Minibinder variants against a nuclear transport factor 2 family protein

The target is a nuclear transport factor 2 family protein from Burkholderia multivorans.

Target sequence: MSIRTPAIDDIQAVLNHYVDAVLHGKADLVRPLFHPQALMSGYMNGHLVLGTPAPFLADVEHGPAQATLPHGYCARVLSIDVHGETATALLAEDRISVGQPDGSRIVVDIVDSFHLLHIKDRWLIVSKLFHHDPA

Starting binder sequence: SNKPVTITKGDIKEIERILSKVPEEIKEQVLNLFKNPKVNTLGPLKIALAWAQNLLQDYPEIYKELEEFVEKISQ

The predicted pose of the binder on its target:
Amino acid sequence: MSIRTPAIDDIQAVLNHYVDAVLHGKADLVRPLFHPQALMSGYMNGHLVLGTPAPFLADVEHGPAQATLPHGYCARVLSIDVHGETATALLAEDRISVGQPDGSRIVVDIVDSFHLLHIKDRWLIVSKLFHHDPA
Amino acid sequence: SNKPVTITKGDIKEIERILSKVPEEIKEQVLNLFKNPKVNTLGPLKIALAWAQNLLQDYPEIYKELEEFVEKISQ
């Protein structure tokens, strides 16, 4: 007989690790939360972005850690909805400094929409959809 | 990373050659990532390369050649 950990608790842990990694610039902690084929798309500073987590992960690794900046980054889980082996989650990330393709940094509020799949006893992010507003 | 990197005009010409088969709009966007004077240390260079990877999703072999060249000039 096996006892399964509630999926909501596991997904909450994924989001907590994501936030901790962003706060402290720990790309090695956030990278494995994404499926290797994950997509990342949305609207950044009024511009459509279609792609992968690669620029986000590079910014976490090579950009300044949020904890070192004076903006007061904070994050809140807005919802987690589980349907079998799939889930959706919403995360608000307020006052986050993000790198732009032109090399500048802006401070924004973002709502991230995650799609997750339960794969081999892990919940992995397969899509992050985002939209940011000026802070 | 704070390791200094210099991207020369010759390096830009080589990047342009690598991108020669890529549609002009995508080519210009990728070139602009490396023409940015703020790309002067290893960290910003790695970030620029990651943005190039997104722009070159339909051209994985061209991206691989670009990645190898950028790694070479970052030595």
């Amino acid at each position: 007989m096996s006892i399964r950990t509630p999926a909501i608790d596991d997904i909450q842990a994924v989001l907590n690790h994501y936030v901790d990694a962003v706060l402290h610039g720990k790309a090695d902690l956030v990278r494995p939360l994404f499926h290797p084929q994950a997509l990342m798309s949305g609207y950044m500073n009024g511009h459509l972005v279609l792609g992968t987590p690669a620029p986000f992960l590079a910014d976490v690794e090579h950009g300044p850690a949020q904890a070192t900046l004076p903006h007061g980054y904070c994050a809140r889980v807005l919802s987690i909805d589980v349907h079998g082996e799939t889930a959706t989650a919403l995360l608000a990330e307020d006052r986050i400094s993000v790198g732009q393709p032109d090399g500048s940094r802006i401070v924004v509020d973002i709502v991230d929409s995650f799609h997750l799949l339960h794969i081999k006893d892990r919940w992995l992010i397969v899509s992050k959809l985002f939209h940011h507003d000026p802070a | 990373s704070n390791k200094p990197v210099t991207i020369t005009k010759g390096d830009i010409k080589e990047i342009e050659r690598i991108l020669s088969k890529v549609p002009e709009e995508i080519k210009e966007q990728v070139l602009n990532l490396f023409k940015n004077p703020k790309v002067n240390t290893l960290g910003p260079l790695k970030i620029a390369l990651a943005w190039a990877q997104n722009l070159l999703q339909d051209y994985p072999e061209i991206y691989k050649e670009l990645e190898e060249f950028v790694e070479k000039i970052s030595q």

All structures and binding effects here come from computation, and none has been measured.

Introduced into the starting binder, I47L/W51L is predicted to be a neutral change for binding. Both positions lie in helix 3. Binder I47 rests against target A58, D59 and H62, whereas L47 meets target P55, G99 and Q100. Binder L51 keeps the tryptophan's contacts with target P55 and P101 but loses V49. Other contacts shift too, including a new backbone hydrogen bond between binder S1 and target H62, so gains may offset losses. The starting binder remains the reference, the best design so far, on which each variant is built.

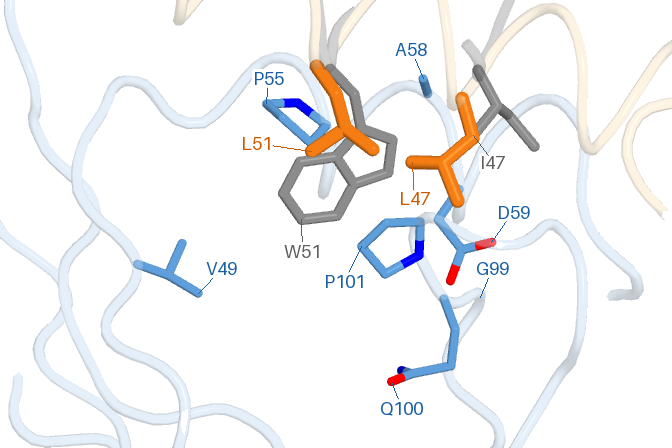
I47L/W51L near target V49, P55, A58, D59 and P101, with old side chains gray, new ones orange and target residues blue. Throughout, dashed lines are the polar contacts of just the one model drawn; the text follows the consensus of the predictions, so the two can differ.

After N54S/Q57Y, the predicted affinity for the target is far lower. In the reference, binder N54 in helix 3 lies against target G51 and P55 and makes hydrogen bonds to target T52, including its backbone. Binder Q57, in a loop, bonds to the backbone of target L50. The variant cannot be placed reliably on the target. Disruption of these hydrogen bonds is a plausible cause, but the two changes cannot be separated.

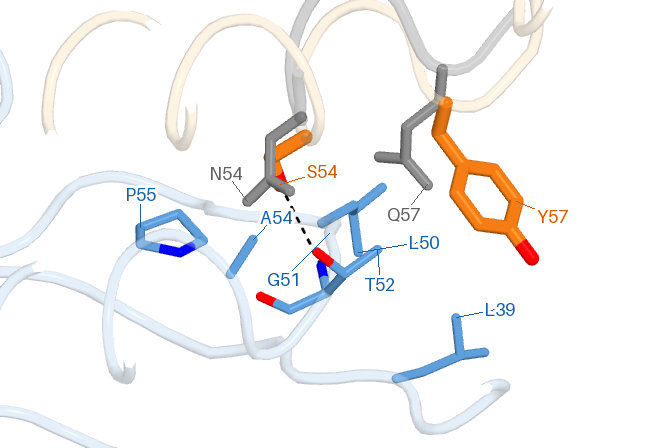
N54S/Q57Y with target L50, G51, T52 and P55.

For this binder, N54H is predicted to hinder binding severely. The histidine only grazes target V49, L50, G51 and P55, and the hydrogen bonds to target T52 are gone. Binder A50 also loses contact with target A54. Histidine can donate and accept hydrogen bonds, but its ring probably cannot reproduce the geometry of the compact asparagine amide.

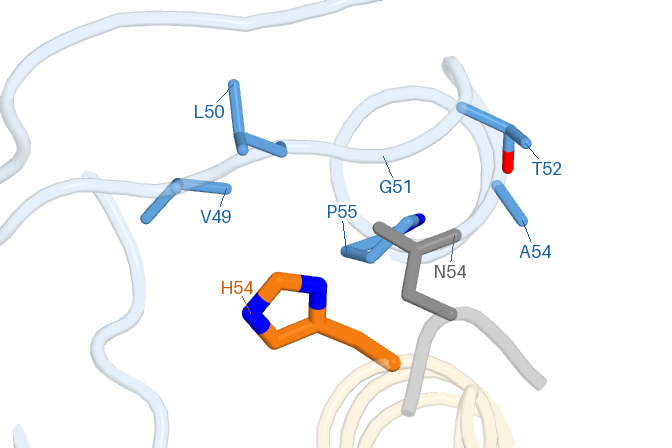
N54H among target V49, L50, G51, T52 and P55.

The W51I change hurts computed binding badly. Isoleucine still meets target P55 and P101 but does not reach V49, while binder K38 gains a contact with target G103. Losing target V49 is unlikely to be the whole explanation, since the neutral I47L/W51L loses that contact too. Beta-branched isoleucine may suit this helical site less well than leucine, or I47L may compensate in the double change.

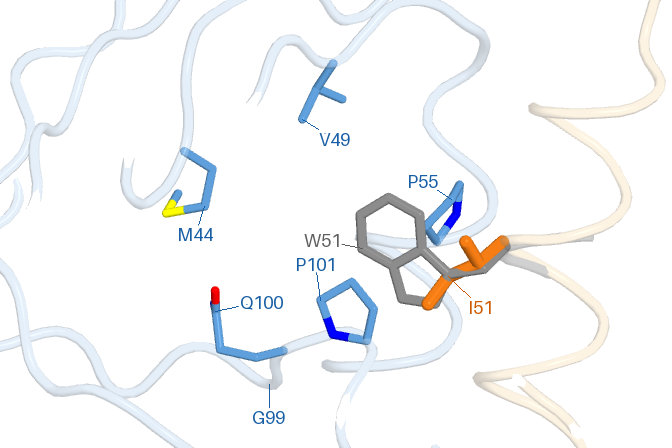
W51I with target M44, V49, P55 and P101.

The short version for K38G/P44K: better predicted binding. Binder position 38, in a loop, only skims the target, at G103 and S104 as lysine and at D102 and G103 as glycine. Binder P44 in helix 3 has no lasting contact, and K44 just brushes target G103. Binder N36 trades its hydrogen bond to target D102 for packing against it. These small shifts hardly explain the gain. Removing proline, which lacks a backbone amide hydrogen, may benefit the helix, though neither change is tested alone. This variant becomes the reference.

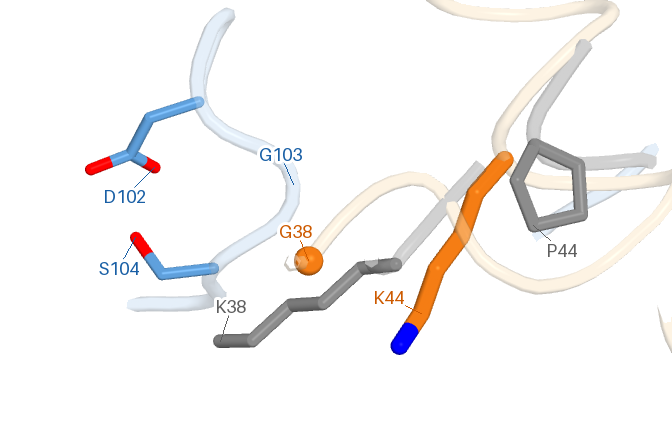
K38G/P44K beside target D102, G103 and S104.

N54F, when placed in the reference, shifts modelled binding sharply for the worse. The phenyl ring lies against target V49, L50 and G51 but cannot replace the hydrogen bonds to T52. Binder A50 loses target A54, and binder W51 loses target V49. As with histidine, a ring here appears both to cost polar contacts and to disturb neighboring packing.

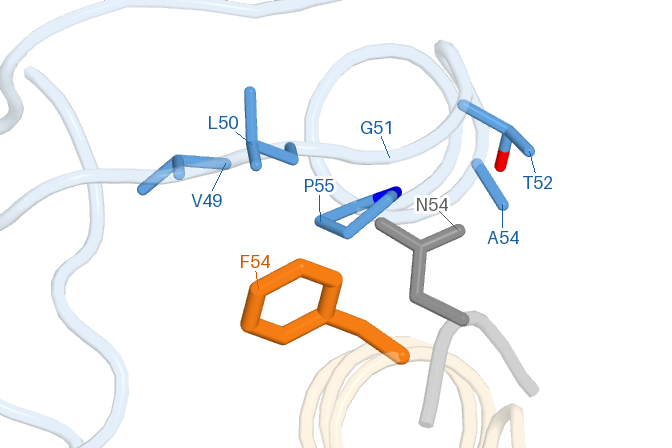
N54F with target V49, L50, G51, T52 and A54.

Introduced into the reference, G38K/K44Q is computed to be about neutral for binding. The restored binder K38 rests on target G103, while binder Q44 makes no persistent contact. This variant differs from the start only by glutamine in place of P44, yet it roughly matches the reference. That suggests the earlier gain owes more to losing proline than to adding glycine or lysine. The reference keeps G38 and K44.

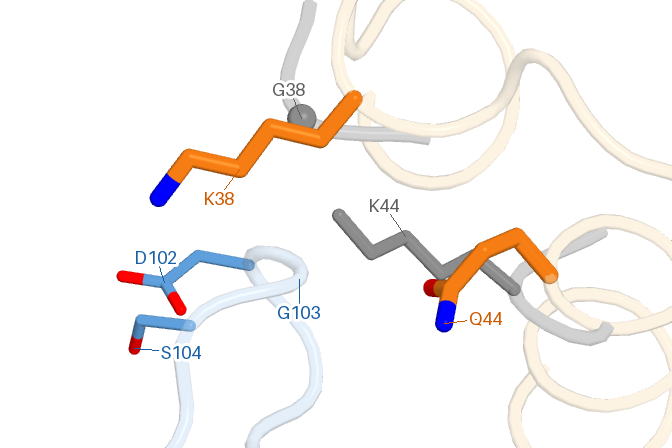
G38K/K44Q beside target D102, G103 and S104.

After K44R/K46P, the expected affinity is much lower. The contacts do not show why: binder position 44 still brushes target G103, and position 46 still lies against target H62. A reasonable inference is that proline at 46 breaks the backbone hydrogen bonding of helix 3, although a cost from the arginine cannot be excluded.

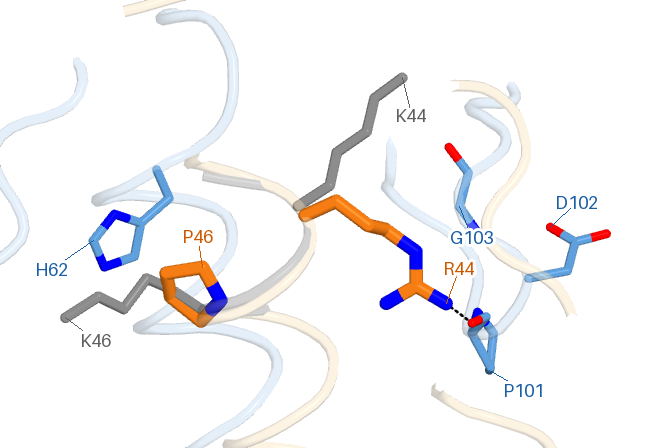
K44R/K46P with target H62, P101, D102 and G103.

For this binder, Q29R is predicted to be binding-neutral. Position 29 is in helix 2, and neither glutamine nor arginine stays in contact with the target. The added positive charge apparently finds no partner, and the change is not kept.

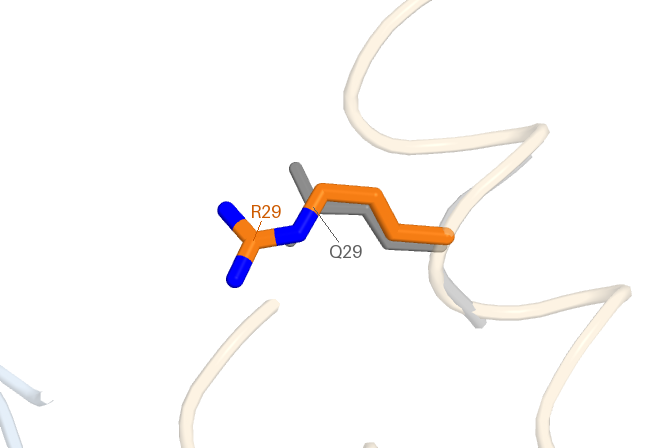
Q29R, with no target residue near enough to draw.

The I47V/A50I change greatly hurts predicted binding. In the reference, binder I47 spans target A58, D59 and H62, and the methyl group of binder A50 meets target A54, helix against helix. No dependable bound arrangement emerges for the variant. Valine may reach too little of the target at 47, isoleucine may crowd the close approach at 50, or both.

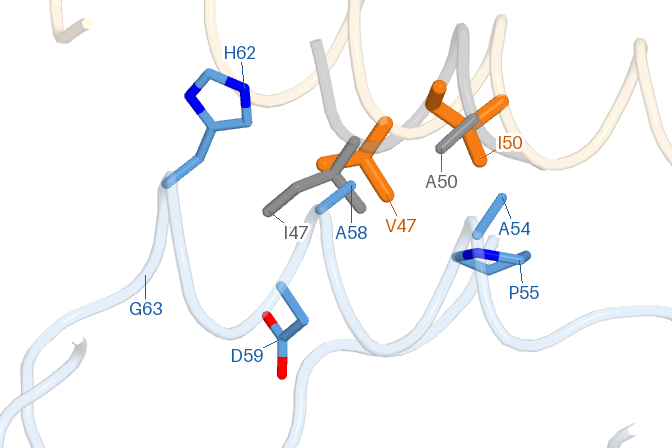
I47V/A50I facing target A54, P55, A58, D59 and H62.

The short version for A50I/W51Y: much worse computed binding. Binder W51 covers target M44, V49, P55 and P101 in the reference, a nonpolar patch well suited to a broad indole ring. Tyrosine is smaller and adds a hydroxyl, and binder position 50 again gains bulk opposite target A54. The variant's placement is too uncertain to read contacts from. A50I is shared with the previous variant and is therefore suspect, but W51Y could also contribute.

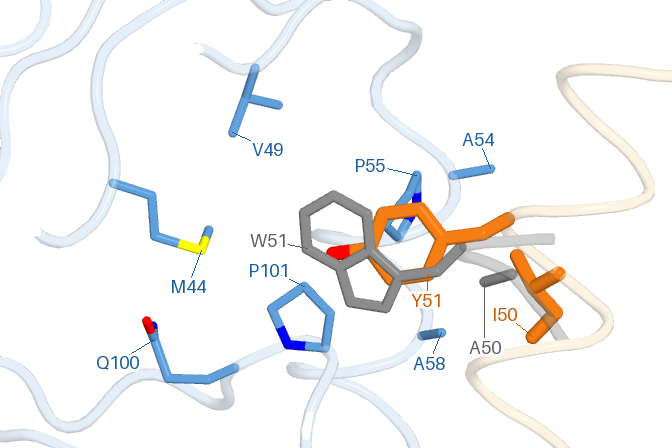
A50I/W51Y with target M44, V49, A54, P55 and P101.

L33Q/K46T, when placed in the reference, gives a strongly unfavorable shift in predicted binding. Binder position 33, in helix 2, still meets target P101, and binder position 46 still meets target H62. Binder N36 even gains a hydrogen bond to the backbone of target D102, so the contacts do not account for the loss. Polar glutamine may be a poorer partner for a proline ring, and threonine is generally less favorable in a helix than lysine.

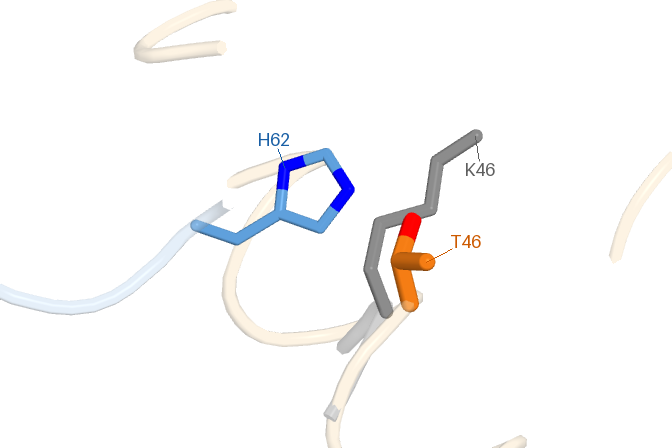
K46T beside target H62.

Introduced into the reference, I47M/A50V is a major setback for modelled binding. A flexible methionine replaces the isoleucine facing target A58, D59 and H62, and a branched valine replaces the alanine facing target A54. The binder finds no well-defined position on the target. Even modest growth at binder position 50 may be too much, although I47M prevents a clean attribution.

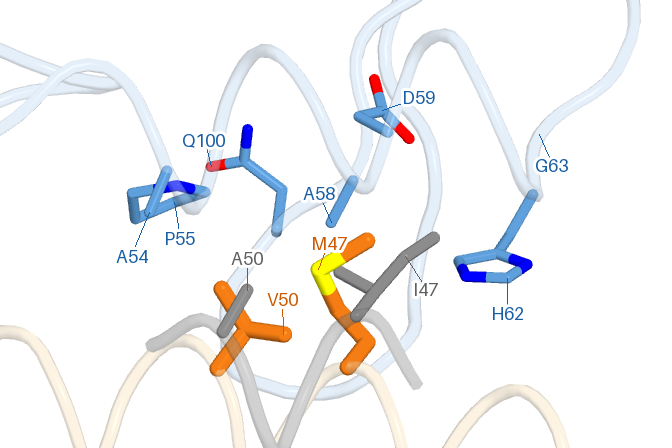
I47M/A50V facing target A54, P55, A58, D59 and H62.

After K46L/A50W, the computed affinity is far lower. Leucine removes the charge from the binder side chain next to target H62, and tryptophan puts a large ring where a methyl group meets target A54. The bound structure is again uncertain. Crowding at binder position 50 would fit this result and those with isoleucine and valine, though each comes with a second change.

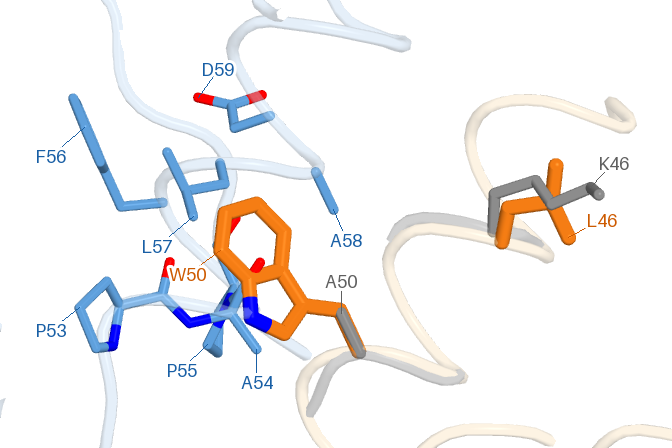
K46L/A50W overlaid on the reference pose, with target P53, A54, P55, A58 and D59.

For this binder, Q53F is predicted to help binding. Binder Q53 in helix 3 only grazes target A54, whereas F53 settles against it. Binder K44 also makes firmer contact with target G103, while binder L33 slips back from target P101. The likely benefit is a nonpolar ring covering the target alanine from a position that has room for it. This variant becomes the reference.

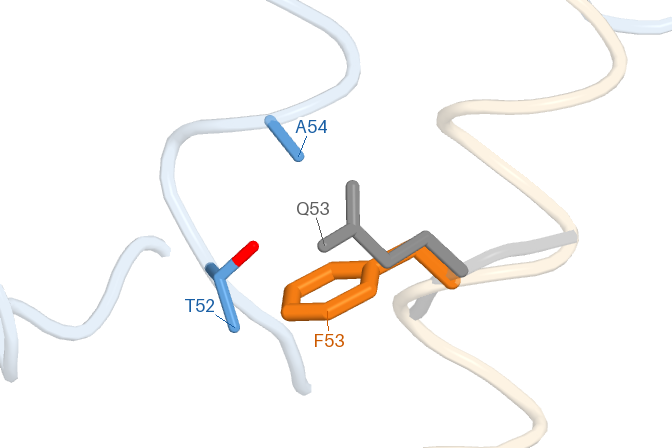
Q53F with target T52 and A54.

The L33M/N36S change helps modelled binding. Binder M33 restores close contact with target P101, which L33 now only skims. In the binder's loop, S36 lies against target D102 as N36 does in the reference, and binder V39 newly joins it there. Methionine's reach and serine's small size may together let the target loop sit more snugly, but their shares are unknown. Both changes are carried into the reference.

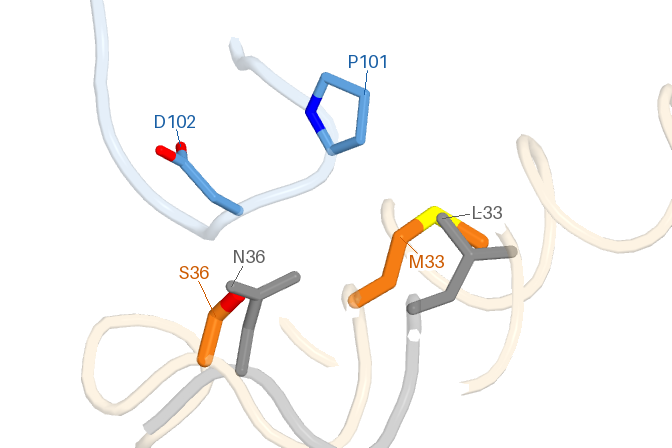
L33M/N36S beside target P101 and D102.

The short version for G38E: likely no change in predicted binding. Glutamate rests on target G103, where glycine only brushes target D102 and G103, and binder S36 gains a hydrogen bond to the backbone of target D102. The extra contacts bring no clear benefit, in keeping with the earlier tolerance of lysine here. The reference keeps G38.

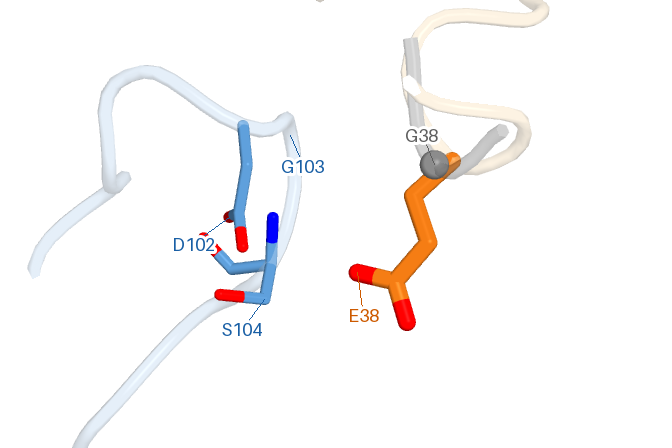
G38E with target D102, G103 and S104.

S36I, when placed in the reference, shifts expected binding far in the unfavorable direction. Isoleucine still meets target D102, but binder V39 loses that residue and binder K44 loses its packing against target G103. A branched, nonpolar side chain may hold the target loop away and is a poor companion for an aspartate. Both serine and asparagine offer a polar group at this position.

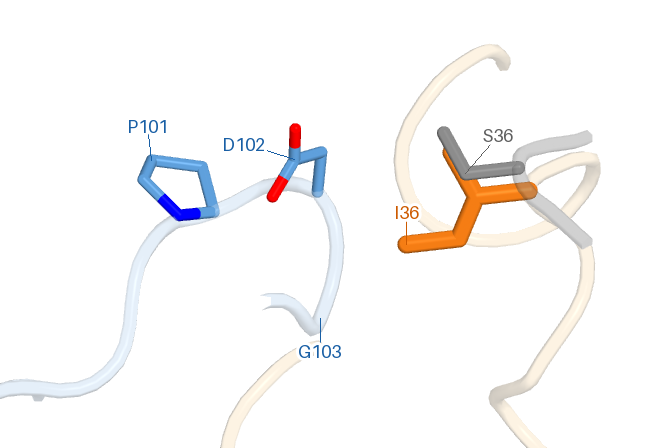
S36I with target P101, D102 and G103.

Introduced into the reference, G38H/K46S is a setback for predicted binding. Binder H38 spreads over target D102, G103 and S104, binder S46 still meets target H62, and binder S36 bonds to the backbone of target D102. However, binder V39 and K44 lose their packing against target D102 and G103 respectively, as with S36I. Histidine may displace the target loop, or serine may weaken helix 3. The pair is not kept.

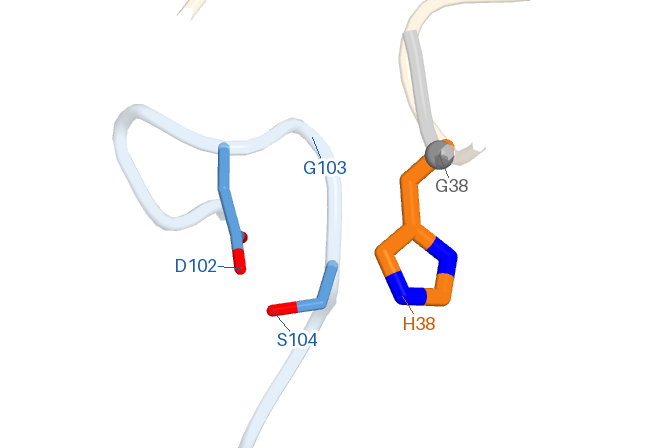
G38H with target D102, G103 and S104.

The best design overall carries L33M/N36S/K38G/P44K/Q53F. It is predicted to bind far better than the start, and its interface is modelled with confidence.

Final binder sequence: SNKPVTITKGDIKEIERILSKVPEEIKEQVLNMFKSPGVNTLGKLKIALAWAFNLLQDYPEIYKELEEFVEKISQ

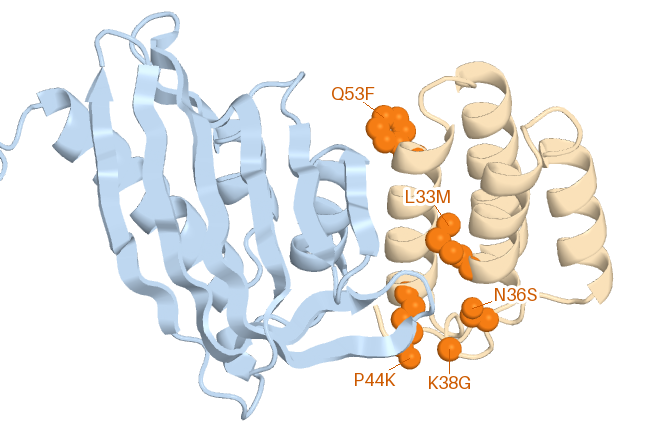
The whole final complex, with the target pale blue, the binder pale orange and the side chains that differ from the start as orange spheres.

The predictions favor an interface carried by binder helix 3. The clearest preference is asparagine at 54, hydrogen bonded to target T52, where histidine or phenylalanine alone is very costly. Binder W51 covers target M44, V49, P55 and P101. Isoleucine is a poor substitute for it, although leucine is tolerated together with I47L. Binder I47 supplies nonpolar packing against target A58 and D59. Around target A54, the favored arrangement is a small alanine at binder position 50 and a phenylalanine at 53. Every variant that enlarges binder A50 or replaces binder K46, next to target H62, fares worse, though always with a second change present. Proline appears best avoided at binder positions 44 and 46.

Against the target loop from P101 to G103, the predictions favor binder M33 together with a small polar S36, supported by V39 and K44, and they disfavor isoleucine at 36. Binder position 29 accepts arginine, and position 38 accepts glycine, lysine or glutamate. Added contacts at that edge do not by themselves improve predicted binding, so preserving the existing packing looks more useful than adding bulk.